The target is prefoldin subunit beta from Candidatus Pacearchaeota.

Target sequence: MDQEKIQELQVLERNLQNFSMQRQAFQMELNEAENALNEIKNSSSDIYKMTGTIMIKADKEKTVKELEEKKKLLEMRISSIEKQESLVSSNAEKIRKEIEKDKK

Starting binder, the first baseline: SSISEADRRRLIELLRERFRGVRAEELRRAIKALKALLAEDDNSLEIIFLVGSGSIKAKSKEQKKEVLRIIIEMAEEALKEAEKAEA

In silico complex, binder last:
């Protein structure tokens, strides 16, 4: 009984760590996309984009659209992970309290 | 003046990832194209370079050339590694 709860808690904690790492990586990508958008929108600078290994002069409006789409996708992925983290964290806390009760 | 040390380190990091595992033939073509771009007489004073997930703003002709030289150097380093792997 307690062995099964301990094993379940270990799985939940591993999942929570994996979700947290994914969220942090996506948040970093989101921050970088937001920085690029800000620089492009606040400037009349020419844009050179590396596609594969080739540097190509990029269209401003197309590039803004692509970055805004990437931003939306990253926001959705982060929101989904945050919901999963909240559920896993709640379940893990419930199991921790059950284990603590059994030890008393 | 030069681009910031932070921008330089970030650019190098992005380029290492971008060029990882790229075959030597592709890198040779890329280096040739980059050198041609470096040699162009361009009147643009400000350029935004988008590399992977990052952006680097060059605020002068000198900074534009500096960014292109860094890209060429990193491609040349990757080419040496690709040539070893393909030998």
């Amino acid at each position: 009984m307690d062995q099964e709860k301990i094993q379940e808690l270990q799985v939940l904690e591993r999942n929570l760590q994996n979700f947290s790492m994914q969220r942090q990586a996506f948040q970093m990508e989101l921050n970088e996309a937001e920085n690029a958008l800000n620089e492009i929108k606040n400037s009349s600078s020419d844009i050179y984009k590396m596609t594969g290994t080739i540097m190509i002069k990029a269209d401003k409006e197309k590039t803004v659209k692509e970055l805004e789409e990437k931003k939306k996708l990253l926001e959705m992925r982060i929101s989904s992970i945050e919901k999963q983290e909240s559920l896993v964290s709640s379940n893990a806390e419930k199991i921790r309290k059950e284990i603590e009760k059994d030890k008393k | 003046s030069s681009i910031s040390e932070a921008d330089r380190r970030r650019l190098i990091e992005l380029l290492r990832e971008r060029f990882r595992g790229v075959r030597a033939e592709e890198l040779r073509r890329a280096i040739k194209a980059l050198k041609a771009l470096l040699a162009e007489d361009d009147n643009s004073l400000e350029i935004i370079f988008l590399v992977g997930s990052g952006s680097i703003k060059a605020k002068s002709k000198e900074q534009k050339k500096e960014v292109l030289r860094i890209i060429i150097e990193m491609a040349e380093e990757a080419l040496k590694e690709a040539e070893k792997a393909e030998a």

All structures and binding effects described here are computed, and however plausible they seem, none has been measured.

## Leu37Glu

Does Leu37Glu make the binder bind the target better?

No, it is predicted to bind worse. Leu37, in the binder's second helix, packs against the target's Tyr48 and Met55. Glutamate keeps touching Tyr48 and hydrogen bonds to it, but loses Met55, while binder Ala30 slips off target Thr53. Binder Arg18 gains a contact with target Gly52, yet the additions apparently do not pay for putting a charge on a greasy patch.

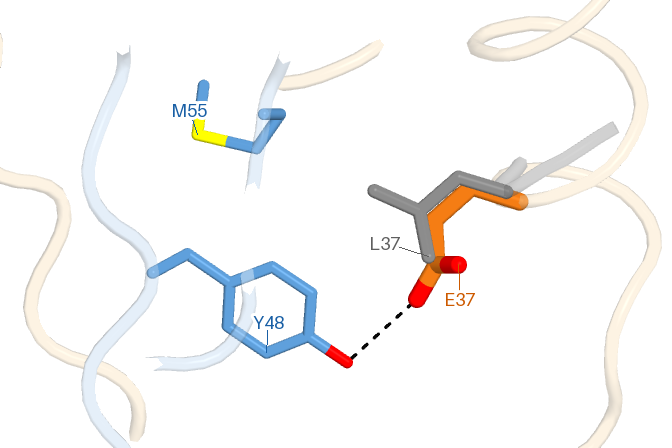
Leu37Glu beside target Tyr48 and Met55, with the old side chain gray, the new one orange and target residues blue. In every panel, a dashed line is a polar contact in that particular model; the text counts only contacts that most of the models share.

## Glu46Gln

How does Glu46Gln alter the way the binder recognises the target?

Predicted recognition worsens sharply, and no reliable complex emerges. Glu46, in the binder's first strand, hydrogen bonds to target Ser45 and pairs its backbone with target Asp46. Glutamine could in principle do both, so these contacts do not explain why removing the charge costs so much.

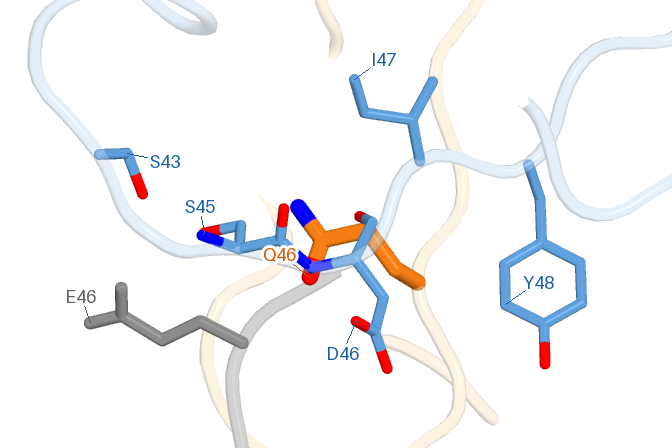
Glu46Gln, overlaid on the baseline pose, near target Ser45, Asp46 and Tyr48.

## Leu50Asp

A colleague thinks Leu50Asp changes how well the binder binds. What is your opinion?

It is predicted to bind far more poorly, with no dependable placement on the target. Leu50 sits in the binder's first strand, making backbone hydrogen bonds to target Tyr48 and Met50 while its side chain lies against Ile40, Ile47 and Lys49. Aspartate is short, charged and poorly suited to strands, so it probably undermines both the packing and the pairing.

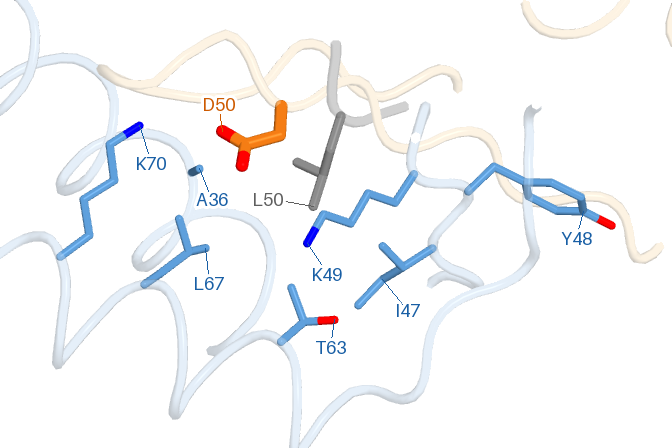
Leu50Asp, overlaid on the baseline pose, near target Ile47, Tyr48 and Lys49.

## Phe49Asn

If we swap in Phe49Asn, does the binder hold onto the target any differently?

Yes, the modelled hold is far weaker, and the bound arrangement becomes uncertain. Phe49 projects from the binder's first strand onto target Tyr48 and Met55. A small polar amide likely cannot replace the broad nonpolar face that the ring offers them.

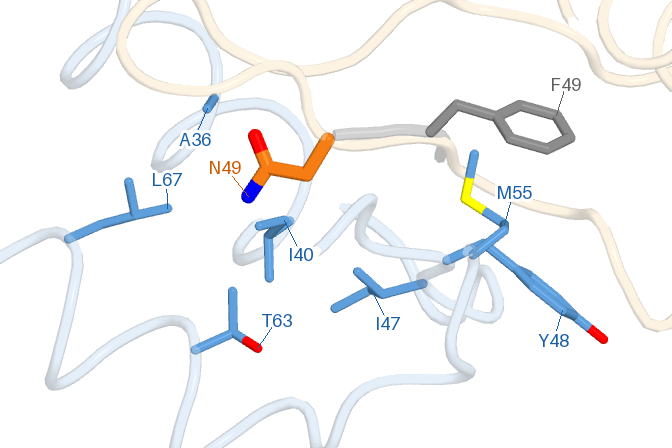
Phe49Asn, overlaid on the baseline pose, with target residues including Tyr48 and Met55.

## Lys57Tyr

Does Lys57Tyr improve binding?

No, predicted binding falls steeply. Lys57, in the binder's second strand, only grazes target Glu39, Ser43 and Ser45. Tyrosine packs against Glu39, and binder Arg18 gains a hydrogen bond to the backbone of target Met50. However, binder Leu37 loses target Met55, and binder Ser44 loses its hydrogen bond to target Asp46. Those losses may matter, as may removing a positive charge near an acidic residue.

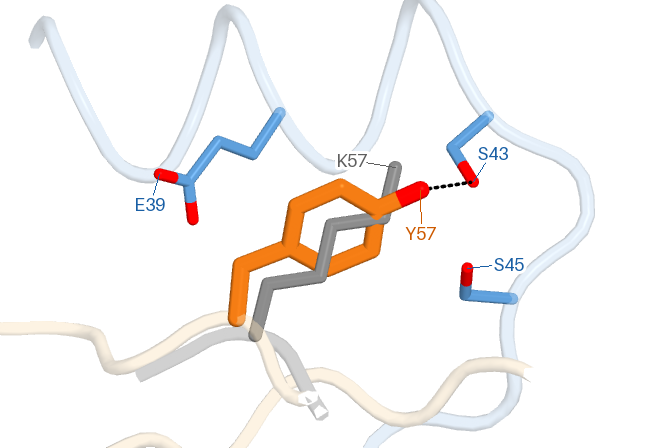
Lys57Tyr beside target Glu39, Ser43 and Ser45.

## Ile48Arg

What does Ile48Arg do to recognition of the target?

Recognition is predicted to worsen. Ile48, in the binder's first strand, rests on target Glu39, Ile40 and Ser45, and its backbone pairs with Asp46 and Tyr48. Arginine preserves the pairing and adds a salt bridge to Glu39, but gives up Ser45, and binder Ser55 no longer packs on target Ala36. A compact, branched side chain seems to be worth more here than the extra charge pair.

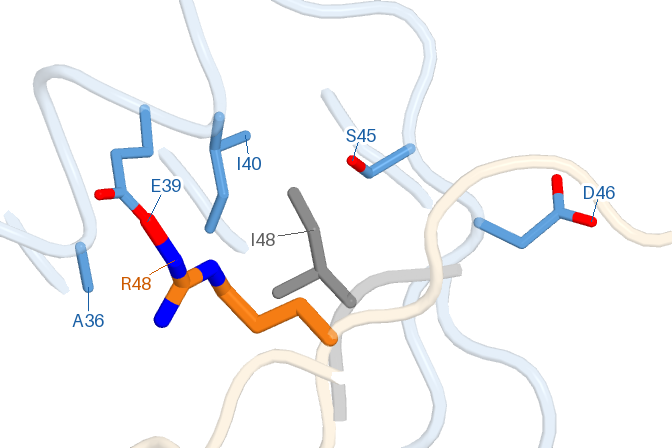
Ile48Arg with target Ala36, Glu39, Ile40, Ser45 and Asp46.

## Leu37Ala

My colleague wonders how Leu37Ala compares with the baseline. What would you say?

It is expected to bind more poorly. Where the binder's leucine reaches target Tyr48 and Met55, alanine makes no lasting contact. Since both alanine and glutamate fall short, this helix position appears to need nonpolar bulk long enough to reach the target's strands.

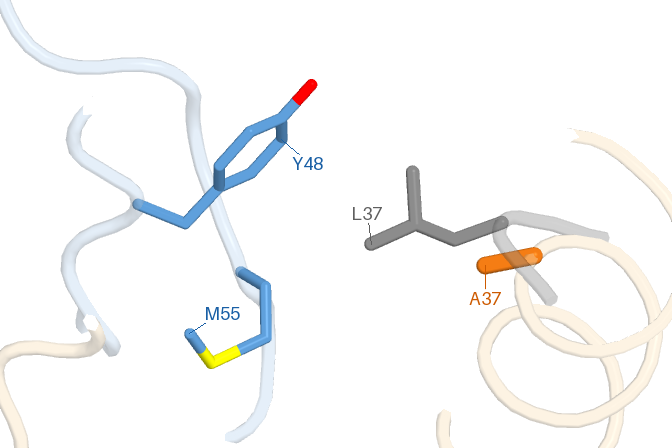
Leu37Ala opposite target Tyr48 and Met55.

## Phe49Ser

With Phe49Ser swapped in, does the binder's hold change?

Yes, it loses much of its predicted hold, and no trustworthy bound structure results. Serine removes the binder's ring from target Tyr48 and Met55, as asparagine does. Both results suggest a need for a large hydrophobic group, though neither shows that it must be aromatic.

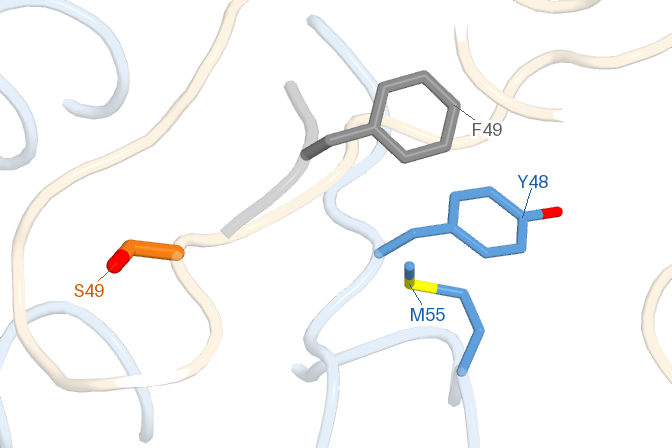
Phe49Ser, overlaid on the baseline pose, facing target Tyr48 and Met55.

## Leu50His

Does Leu50His help the binder bind?

No, computed binding is far worse, and the binder's position is left in doubt. Histidine puts a flat, polar ring where leucine fits against target Ile40, Ile47 and Lys49. It is mostly uncharged, so the trouble with aspartate at this position is probably more than charge alone.

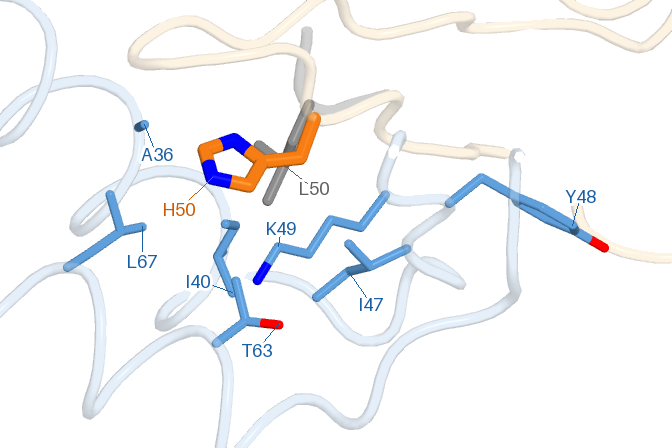
Leu50His among target residues including Ile40, Ile47, Tyr48 and Lys49.

## Glu46Lys

How does Glu46Lys affect recognition?

Modelled recognition deteriorates badly, with no convincing complex. The swap reverses the charge of the binder residue that hydrogen bonds to target Ser45. Lysine might seem a natural partner for nearby target Asp46, but it fares poorly, as glutamine does. Both remove the carboxylate, which appears useful in this baseline for reasons the contacts leave unclear.

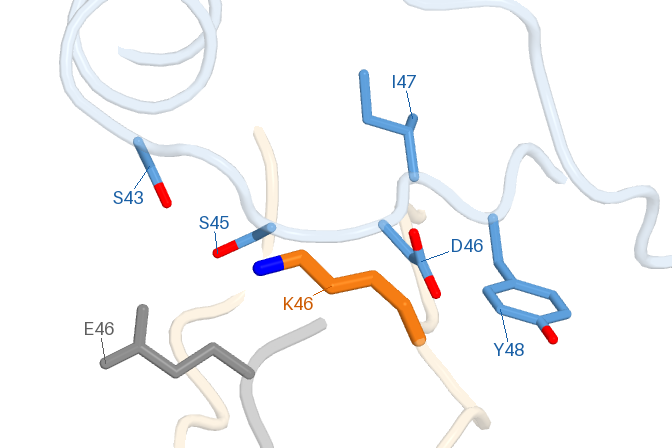
Glu46Lys, overlaid on the baseline pose, near target Ser43, Ser45 and Asp46.

## Leu50Gln

A colleague expects Leu50Gln to bind differently from the baseline. Do you agree?

Yes, it is predicted to bind much more weakly, without settling into a credible pose. Glutamine is flexible and close to leucine in size, but its tip is polar. That points to the binder needing a nonpolar surface against target Ile40 and Ile47.

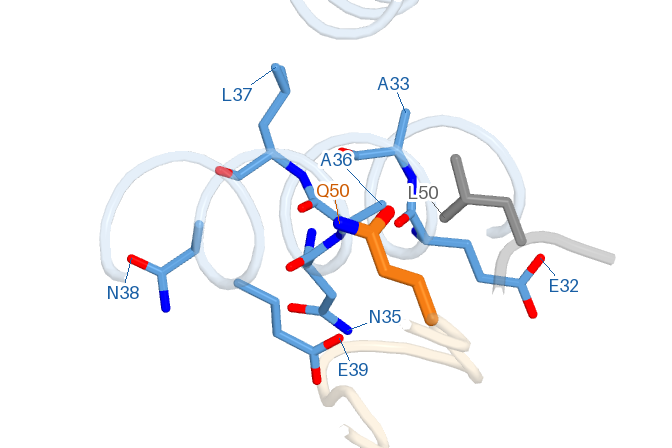
Leu50Gln, overlaid on the baseline pose, near target Glu32, Ala33, Ala36 and Glu39.

## Ala30Tyr

If we swap in Ala30Tyr, is the target held any differently?

Yes, the predicted hold is far poorer, and the docking is unreliable. Ala30, in the binder's second helix, sits against Thr53 in a target loop. A methyl group allows a close approach, and a tyrosine ring may simply not fit, although no dependable structure confirms a clash.

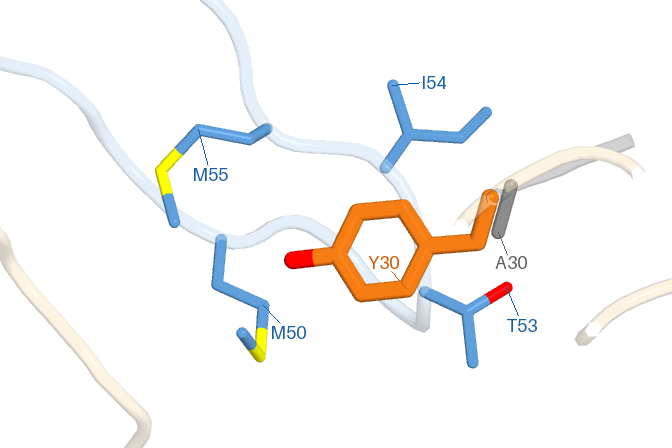
Ala30Tyr near target Met50, Thr53, Ile54 and Met55.

## Leu50Tyr

Does Leu50Tyr give better binding?

No, predicted binding drops heavily, again without a well-defined complex. Tyrosine offers plenty of surface, but it is longer and more rigid than leucine and ends in a hydroxyl. Taken with aspartate, histidine and glutamine, it suggests that the space by target Ile40, Ile47 and Lys49 suits a medium-sized, wholly nonpolar side chain.

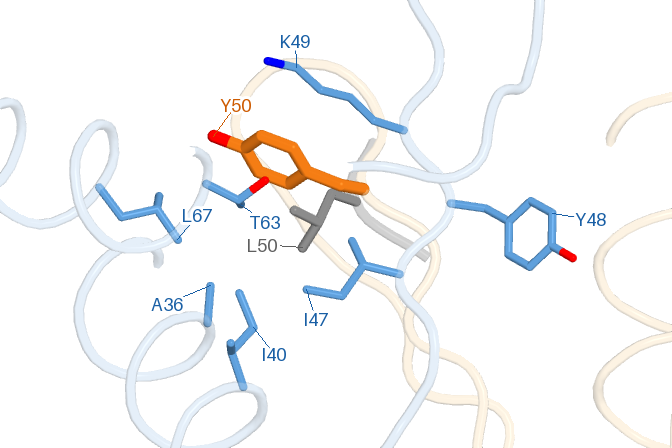
Leu50Tyr among target residues including Ile40, Ile47, Tyr48 and Lys49.

## Leu34Gln

How does Leu34Gln alter the way the binder recognises the target?

Predicted recognition improves. Leu34, in the binder's second helix, only brushes target Met55. Glutamine packs against both Ile54 and Met55 and hydrogen bonds to the Met55 backbone. Binder Ala33 also gains target Ile54, and binder Ser53 meets target Glu32 and Ala33, although binder Leu37 loses Met55. The amide probably helps by satisfying an exposed backbone group, which leucine's side chain cannot do. This design becomes the baseline.

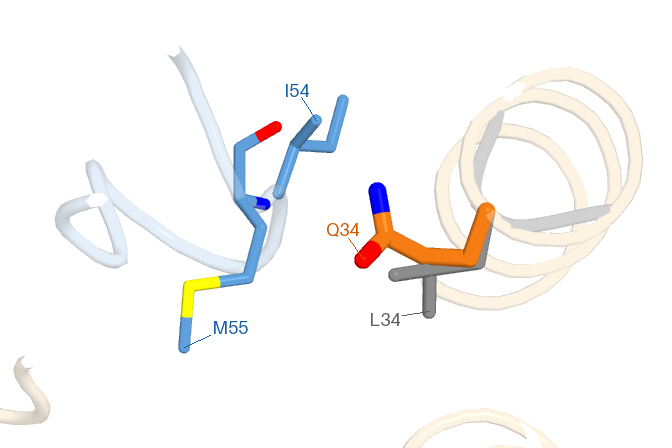
Leu34Gln beside target Ile54 and Met55.

## Ile48Tyr

My colleague asks how Ile48Tyr fares on top of Leu34Gln. What is your view?

It is predicted to bind more poorly than the new baseline. Tyrosine retains isoleucine's packing on target Glu39, Ile40 and Ser45 and its backbone pairing, and adds a hydrogen bond to Glu39. Binder Lys57 gains a salt bridge to Glu39, but binder Ser55 loses its hydrogen bond there, and binder Ser53 shifts from target Glu32 to Lys70. As with arginine, a longer side chain seems to unsettle its neighbours, so Ile48 stays.

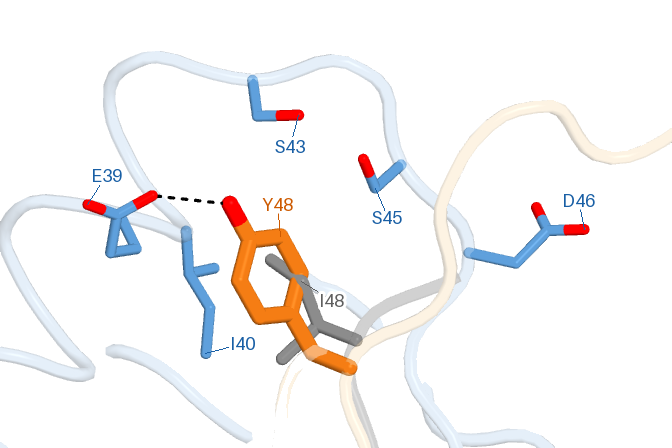
Ile48Tyr with target Glu39, Ile40, Ser43, Ser45 and Asp46.

## Gly54Phe

If we add Gly54Phe to the baseline, does the binder hold on any differently?

Yes, it is predicted to hold on far better. Gly54, in the binder's second strand, hardly reaches target Glu32, whereas phenylalanine packs against it. The ring may cover the nonpolar stem of that glutamate, and replacing glycine may also steady the strand. Binder Glu46 loses its hydrogen bond to target Ser45 and binder Leu50 loses target Ile47, so the contacts alone do not account for the size of the gain. The swap is kept.

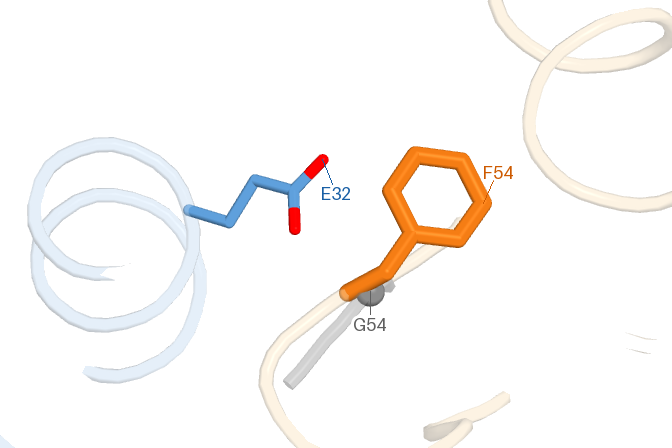
Gly54Phe beside target Glu32.

## What does this target want from a binder?

The best design is Leu34Gln + Gly54Phe, which has a confidently modelled interface and is predicted to bind far better than the starting binder.

Its sequence: SSISEADRRRLIELLRERFRGVRAEELRRAIKAQKALLAEDDNSLEIIFLVGSFSIKAKSKEQKKEVLRIIIEMAEEALKEAEKAEA

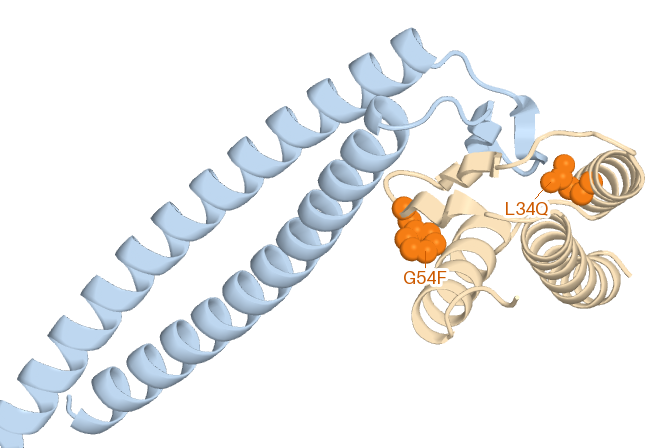
The whole final complex, with the target pale blue, the binder pale orange and the swapped side chains at positions 34 and 54 as orange spheres.

The predictions favor a binder strand that pairs with the target's backbone at Asp46, Tyr48 and Met50 and carries well-fitted hydrophobic side chains. That means branched isoleucine at binder position 48, a large nonpolar group such as phenylalanine at 49, and leucine at 50.

In the binder's second helix, they favor a small residue at 30 against target Thr53, glutamine at 34 to reach the backbone of target Met55, and leucine at 37 against target Tyr48. In the second strand, they favor phenylalanine at 54 on target Glu32. Binder Glu46 and Lys57 are best retained, although their roles are less clear.

The swaps to avoid, by these predictions, are small polar residues at 49, polar or oversized ones at 50, a bulky ring at 30, and alanine or an acid at 37. Trading Ile48 for a polar link to target Glu39 also lowers predicted binding, so a new hydrogen bond or salt bridge should be weighed against the packing it disturbs.